User: The target is Omega-protein from Enterobacteriaceae.
Target sequence: MRKIRCLFVLRDGAAGVFLAANTFPKSRETRAPLVEELLSLPRPSAGKNCVILADAPQQDPEGNKTMVRFSRKTKQQYVSSEKDGKATGWSAFYVDGKWVEGKK
Starting antibody Fv, with each chain numbered sequentially: VH: EVQLVESGAEVKKPGSSVKVSCKASGDTSNIVIISWVRQAPGQGLEWMGGILTVIDYTNYAQKFQGRVTITADESTSTAYMELSSLRSEDTAVYYCAREYDDDVWDKNDDPDDDVWGQGTTVTVSS VL: QSALTQPASVSGSLGQSVTISCTGSSSDIGGQDSVSWYQQHPGKAPNLMIYDTIRASGVSNRFSGSKSGNTASLTISGLQAEDEADYYCSSFVGNTTLVFGGGTKLTVL

Here is the predicted structure of the unmutated complex.
């Protein structure tokens, strides 16, 4: 059984890269994108962060899909993974022009 | 609840080195930034450097580049700051601070956003 | 190197409001969006009050942060004697680099 769902659009704003409902502002629904979604969805016209994030690992070492995160304190984006709705503890950061994977 | 406990006060001669430890108790999951901040008597706060512990990524203030080394040992939940070639101007209280990064998409909100150690007094005198 | 500029001191009477400013040195200071505010009483470690205009847990709603352009502001309403302290702004500038302002001594008259 499938639910009817809103279409989402990539945005690159003050809270970093995220997905927003295509009926915004009528629906203010948002979510974190998977890294793989950055490759398949139209980018915002000034999406510098989308370019960097699209180059992030798409899977963690165990094959779980990765998703975009945003730090409020540093105002930087990073990626992490989940399994069955729970954080795996894996992450990766873009530092010095490259992606560096963290310890599990 | 997280607590940071620093090593004890030090008295050092000019030209020597000091290594201050900062042991964390409590949850060390996700993004943890340990910053080292000093305060000379009657002066303001001065950032020395920091480490993003999950990837062992360090940055240092330019003023201290070449004299400071910051490390972390996740097995003991302890960060270290070592300052070499000490001068009298290095007399200060040295703080470690754990900054718990508040992520927009974090499902586990933590009400404590950072924690400071009690400070370590380092006195440099001949 | 970037510096955050604060007034050296401000004062206000009990029950009044005061505002402490924190200004970046140039218009391309990326850390302006993540300005934090710390309170420090004599002989104690600093205590986080505000990060990115959000009050830290347990902080009174008398404390508020705001920003406009290159300037962040800490406003303390309904001044109480306990508010007499040193106040520092800070900002992240790139990968884990943190800068502090010079500090502001608040005197409650």
None of these binders has been made or tested; all structures and binding effects are predictions.

Is the effect of heavy-chain V104I on affinity enhancing, neutral or detrimental?

Advisor: Detrimental, by prediction. Heavy-chain Val104, in CDR-H3, lies against target Phe70 and Arg72 and forms a backbone hydrogen bond with Phe70. Isoleucine yields no reliable pose, so its contacts are unknown, but the site may lack room for the extra carbon.

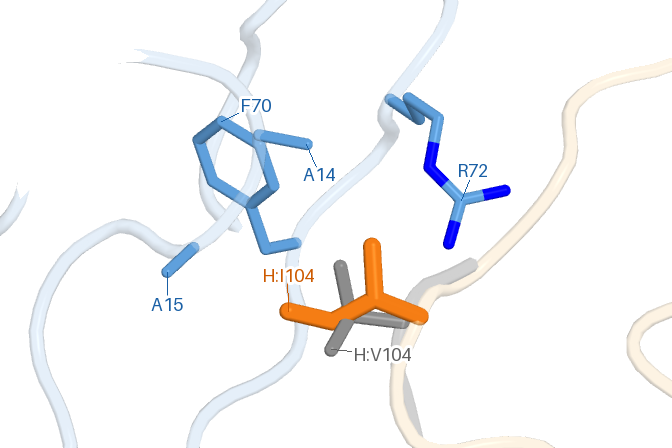
Heavy-chain V104I, with the old side chain gray, the new one orange, and target Ala14, Ala15, Phe70 and Arg72 blue. In every panel, a dashed line is a polar contact in that particular model; the description keeps to bonds found in a majority of the models.

User: In what direction, if any, would light-chain D33G move binding?

Advisor: Upward, in the prediction, so this variant becomes the parent, the design that further mutations build on. In CDR-L1, aspartate and glycine both only graze target Lys75, so contacts do not explain the gain. Glycine may let the loop settle more comfortably.

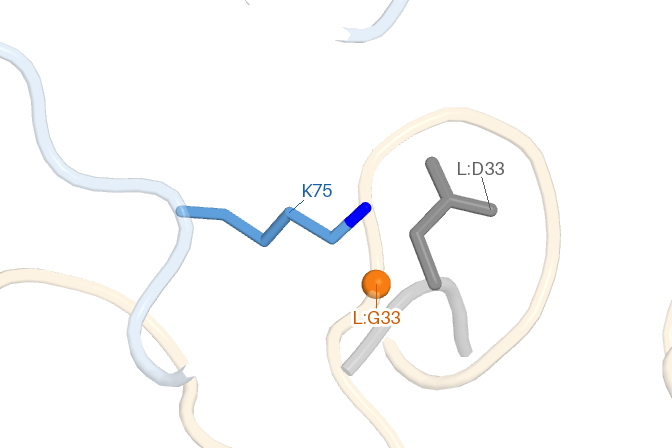
Light-chain D33G with target Lys75.

User: Is light-chain N95S a gain-of-affinity mutation?

Advisor: No, predicted affinity is about unchanged, and the parent stays. Light-chain Asn95, in CDR-L3, only brushes target Gln76, Tyr94 and Val95. Serine, also small and polar, is similarly loose against Gln76 and Val95.

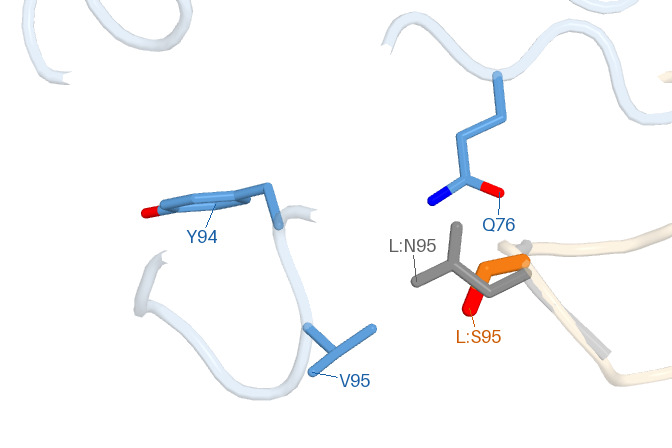
Light-chain N95S with target Gln76, Tyr94 and Val95.

User: Would heavy-chain Y57K hurt the binder's grip?

Advisor: Yes, it is predicted to weaken binding greatly. Heavy-chain Tyr57, in CDR-H2, rests on target Val95 and Asp96 and hydrogen-bonds to the latter. Lysine could in principle pair with that aspartate, but no dependable pose emerges. A flexible, charged chain seems a poor substitute for the ring and its hydroxyl.

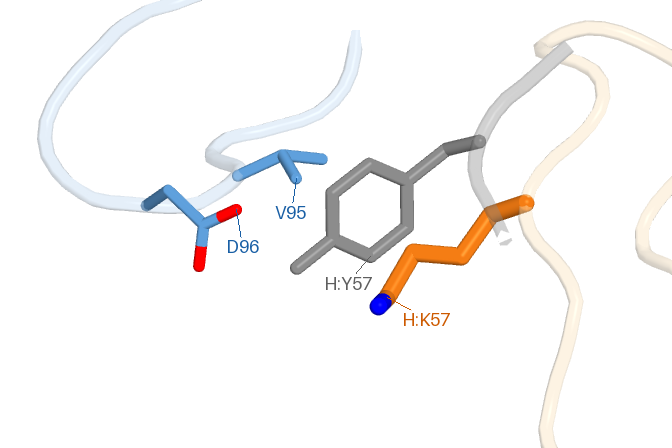
Heavy-chain Y57K with target Val95 and Asp96.

User: Is the effect of heavy-chain D103Q positive, negative or null?

Advisor: Negative, as computed. Heavy-chain Asp103, in CDR-H3, forms a salt bridge with target Arg69 and hydrogen-bonds to target Tyr78 and the Phe70 backbone. Glutamine keeps only the Tyr78 bond. The salt bridge from heavy-chain Asp102 to target Arg72 also goes, as does the backbone bond from heavy-chain Val104 to target Phe70. The short, charged side chain apparently steadies its neighbours too.

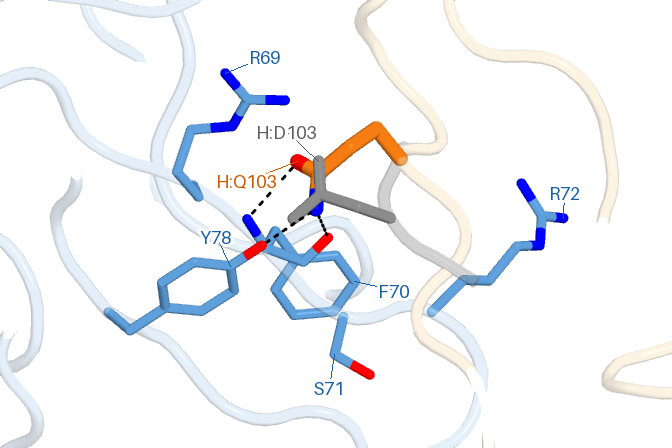
Heavy-chain D103Q with target Arg69, Phe70, Arg72 and Tyr78.

User: If light-chain D52A were made, would binding suffer?

Advisor: No, it is expected to hold roughly steady, and the parent is kept. Alanine removes the salt bridge between this CDR-L2 position and target Lys75. Light-chain Ser34 also loses its contact with that lysine and its hydrogen bond to the target Lys73 backbone. These links seem to add little, perhaps because water competes well for them.

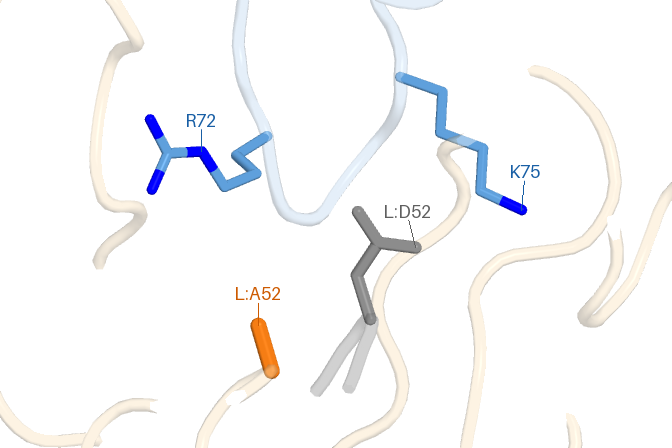
Light-chain D52A with target Arg72 and Lys75.

User: How would you classify heavy-chain W105I: enhancing, neutral or detrimental?

Advisor: Detrimental to predicted affinity. Heavy-chain Trp105, in CDR-H3, spreads across target Phe18, Thr30, Arg31, Ala32 and Arg69. The isoleucine variant cannot be placed with confidence. Its side chain is hydrophobic too, but probably too small to cover the same surface.

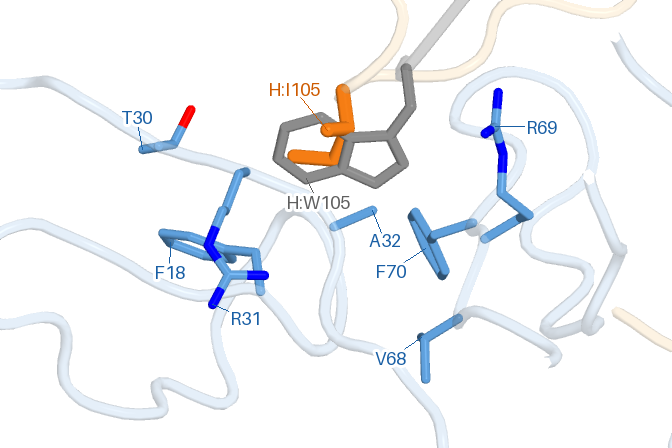
Heavy-chain W105I with target Phe18, Thr30, Arg31, Ala32 and Arg69.

User: Which way, if any, would heavy-chain W105V move binding?

Advisor: Downward, in the model. Valine still meets target Phe18, Thr30, Arg31 and Ala32 but loses Arg69. A new hydrogen bond from light-chain Ser34 to the target Arg72 backbone does not make up the difference. Both trials at this position suggest that the broad indole ring matters.

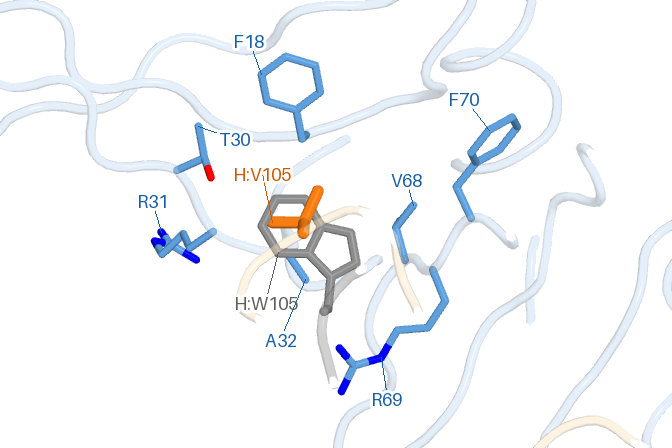
Heavy-chain W105V with target Phe18, Thr30, Arg31, Ala32 and Arg69.

User: Does light-chain T96Q bring a gain in affinity?

Advisor: No, computed affinity is much the same, so it is not carried forward. Light-chain Thr96, in CDR-L3, has no stable target contact, while the longer glutamine hydrogen-bonds to target Gln76. That bond may only repay the cost of shedding water and fixing a flexible side chain.

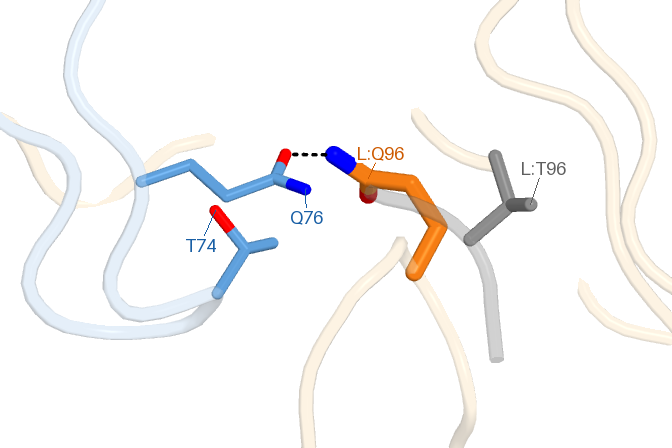
Light-chain T96Q with target Thr74 and Gln76.

User: Would heavy-chain D103W loosen the binder's hold?

Advisor: Yes, predicted binding weakens. Tryptophan only skims target Phe70, Arg72 and Tyr78, giving up the aspartate's hydrogen bonds and its salt bridge to target Arg69. Heavy-chain Glu99 also loses its salt bridge to target Lys73, and heavy-chain Asp102 its backbone bond to target Arg72. As with glutamine, a larger, neutral residue appears to unsettle the loop.

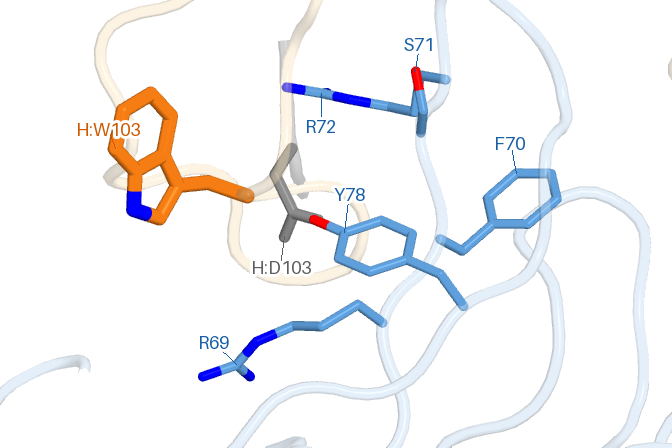
Heavy-chain D103W with target Arg69, Phe70, Arg72 and Tyr78.

User: Is light-chain G94N positive, negative or null for affinity?

Advisor: Essentially null, by prediction, and the parent stands. Light-chain Gly94, in CDR-L3, has only a glancing contact with target Thr74, and asparagine finds no lasting partner on the target.

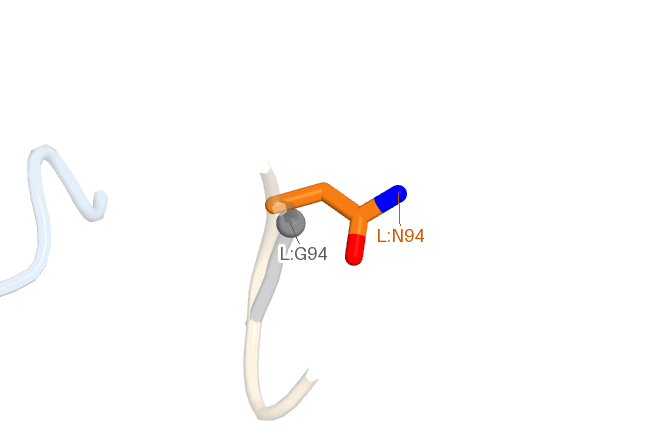
Light-chain G94N, with no target residue close enough to draw.

User: Would binding suffer with heavy-chain I55N?

Advisor: Yes, modelled binding suffers severely. Heavy-chain Ile55, in CDR-H2, sits on a hydrophobic patch formed by target Phe93, Val95 and Val100. The variant has no trustworthy pose. A polar amide would probably give up water here without finding hydrogen bonds among those side chains.

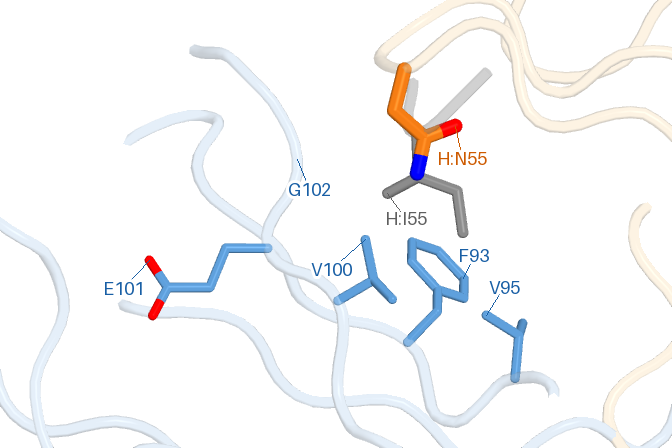
Heavy-chain I55N, laid onto the parent's pose, with target Phe93, Val95 and Val100.

User: Is heavy-chain Y57S enhancing, neutral or detrimental?

Advisor: Detrimental in the prediction, though less so than lysine. The pose is again uncertain. Serine keeps a hydroxyl, but likely lacks both the reach to bond with target Asp96 and the surface to cover target Val95.

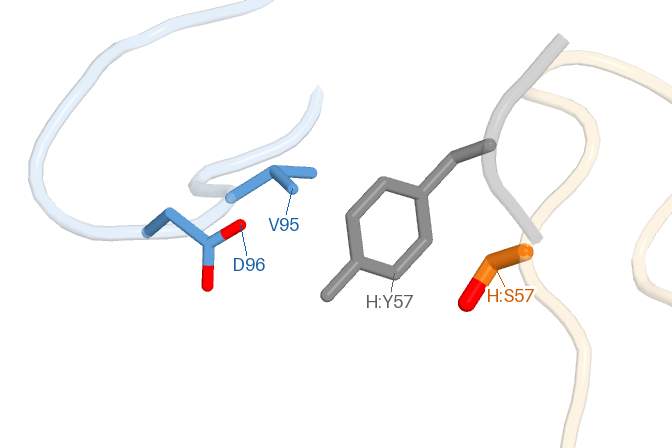
Heavy-chain Y57S with target Val95 and Asp96.

User: In what direction, if any, would light-chain N95W shift binding?

Advisor: Upward, as predicted, and this variant becomes the parent. Where asparagine hardly meets the target, tryptophan lies against target Ser71, Thr74, Gln76, Tyr78 and Phe93. Since serine changes little here, the likely reason is that a large ring reaches surface, including aromatic side chains, that small residues miss.

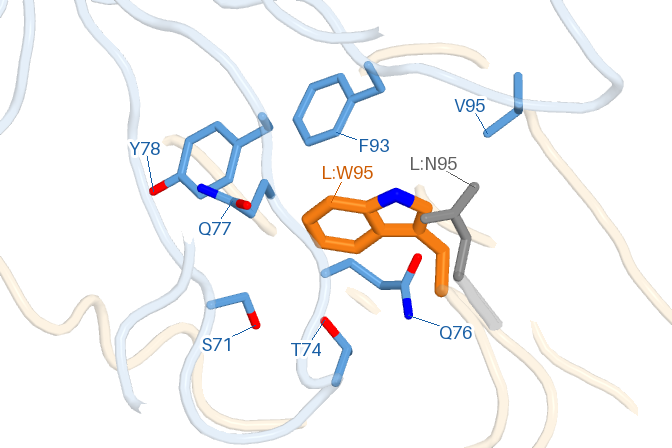
Light-chain N95W with target Ser71, Thr74, Gln76, Tyr78 and Phe93.

User: Is heavy-chain D109Y a gain-of-affinity mutation?

Advisor: Yes, predicted affinity improves, making this the new parent. Heavy-chain Asp109, in CDR-H3, has no persistent target contact, whereas tyrosine rests against target Lys73, whose long side chain suits an aromatic face. That lysine loses its salt bridge to heavy-chain Glu99 but gains a hydrogen bond with the heavy-chain Tyr100 backbone. Heavy-chain Asp101 now bonds to target Tyr78, and light-chain Gln32 meets target Ala15, so rearrangement may contribute too.

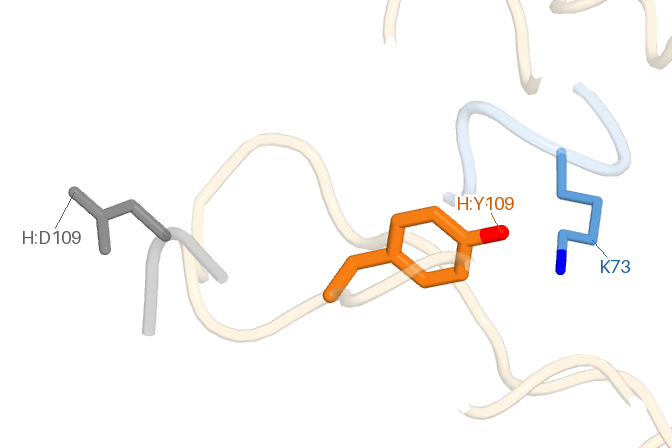
Heavy-chain D109Y with target Lys73, the old binder laid onto the new pose.

User: Which design is best overall?

Advisor: The one carrying light-chain D33G/N95W and heavy-chain D109Y. It is predicted to bind far better than the start, with a confidently modelled interface.
Its sequence: VH: EVQLVESGAEVKKPGSSVKVSCKASGDTSNIVIISWVRQAPGQGLEWMGGILTVIDYTNYAQKFQGRVTITADESTSTAYMELSSLRSEDTAVYYCAREYDDDVWDKNYDPDDDVWGQGTTVTVSS VL: QSALTQPASVSGSLGQSVTISCTGSSSDIGGQGSVSWYQQHPGKAPNLMIYDTIRASGVSNRFSGSKSGNTASLTISGLQAEDEADYYCSSFVGWTTLVFGGGTKLTVL

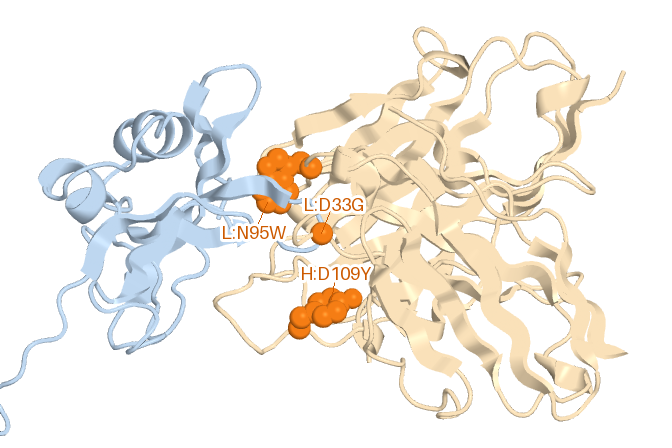
The final complex, with the target pale blue, the binder pale orange and side chains that differ from the start as orange spheres.

User: What does this target want from a binder?

Advisor: The predictions favor hydrophobic cover for target Phe93, Val95 and Val100 from heavy-chain Ile55, with heavy-chain Tyr57 adding a ring and a hydrogen bond to target Asp96. Along target Arg69 to Arg72, they favor a short acid at heavy-chain 103, a compact valine at 104 and a broad tryptophan at 105, which also reaches target Phe18.

They also reward aromatics at two otherwise underused positions: light-chain Trp95 against target Tyr78 and Phe93, and heavy-chain Tyr109 against target Lys73. Glycine is preferred to aspartate at light-chain 33, for unclear reasons.

The main things to avoid, by prediction, are a polar residue at heavy-chain 55, loss of the rings at heavy-chain 57 and 105, larger neutral residues at heavy-chain 103, and extra bulk at heavy-chain 104. Removing a salt bridge at light-chain 52 or adding a hydrogen bond at light-chain 96 makes little computed difference.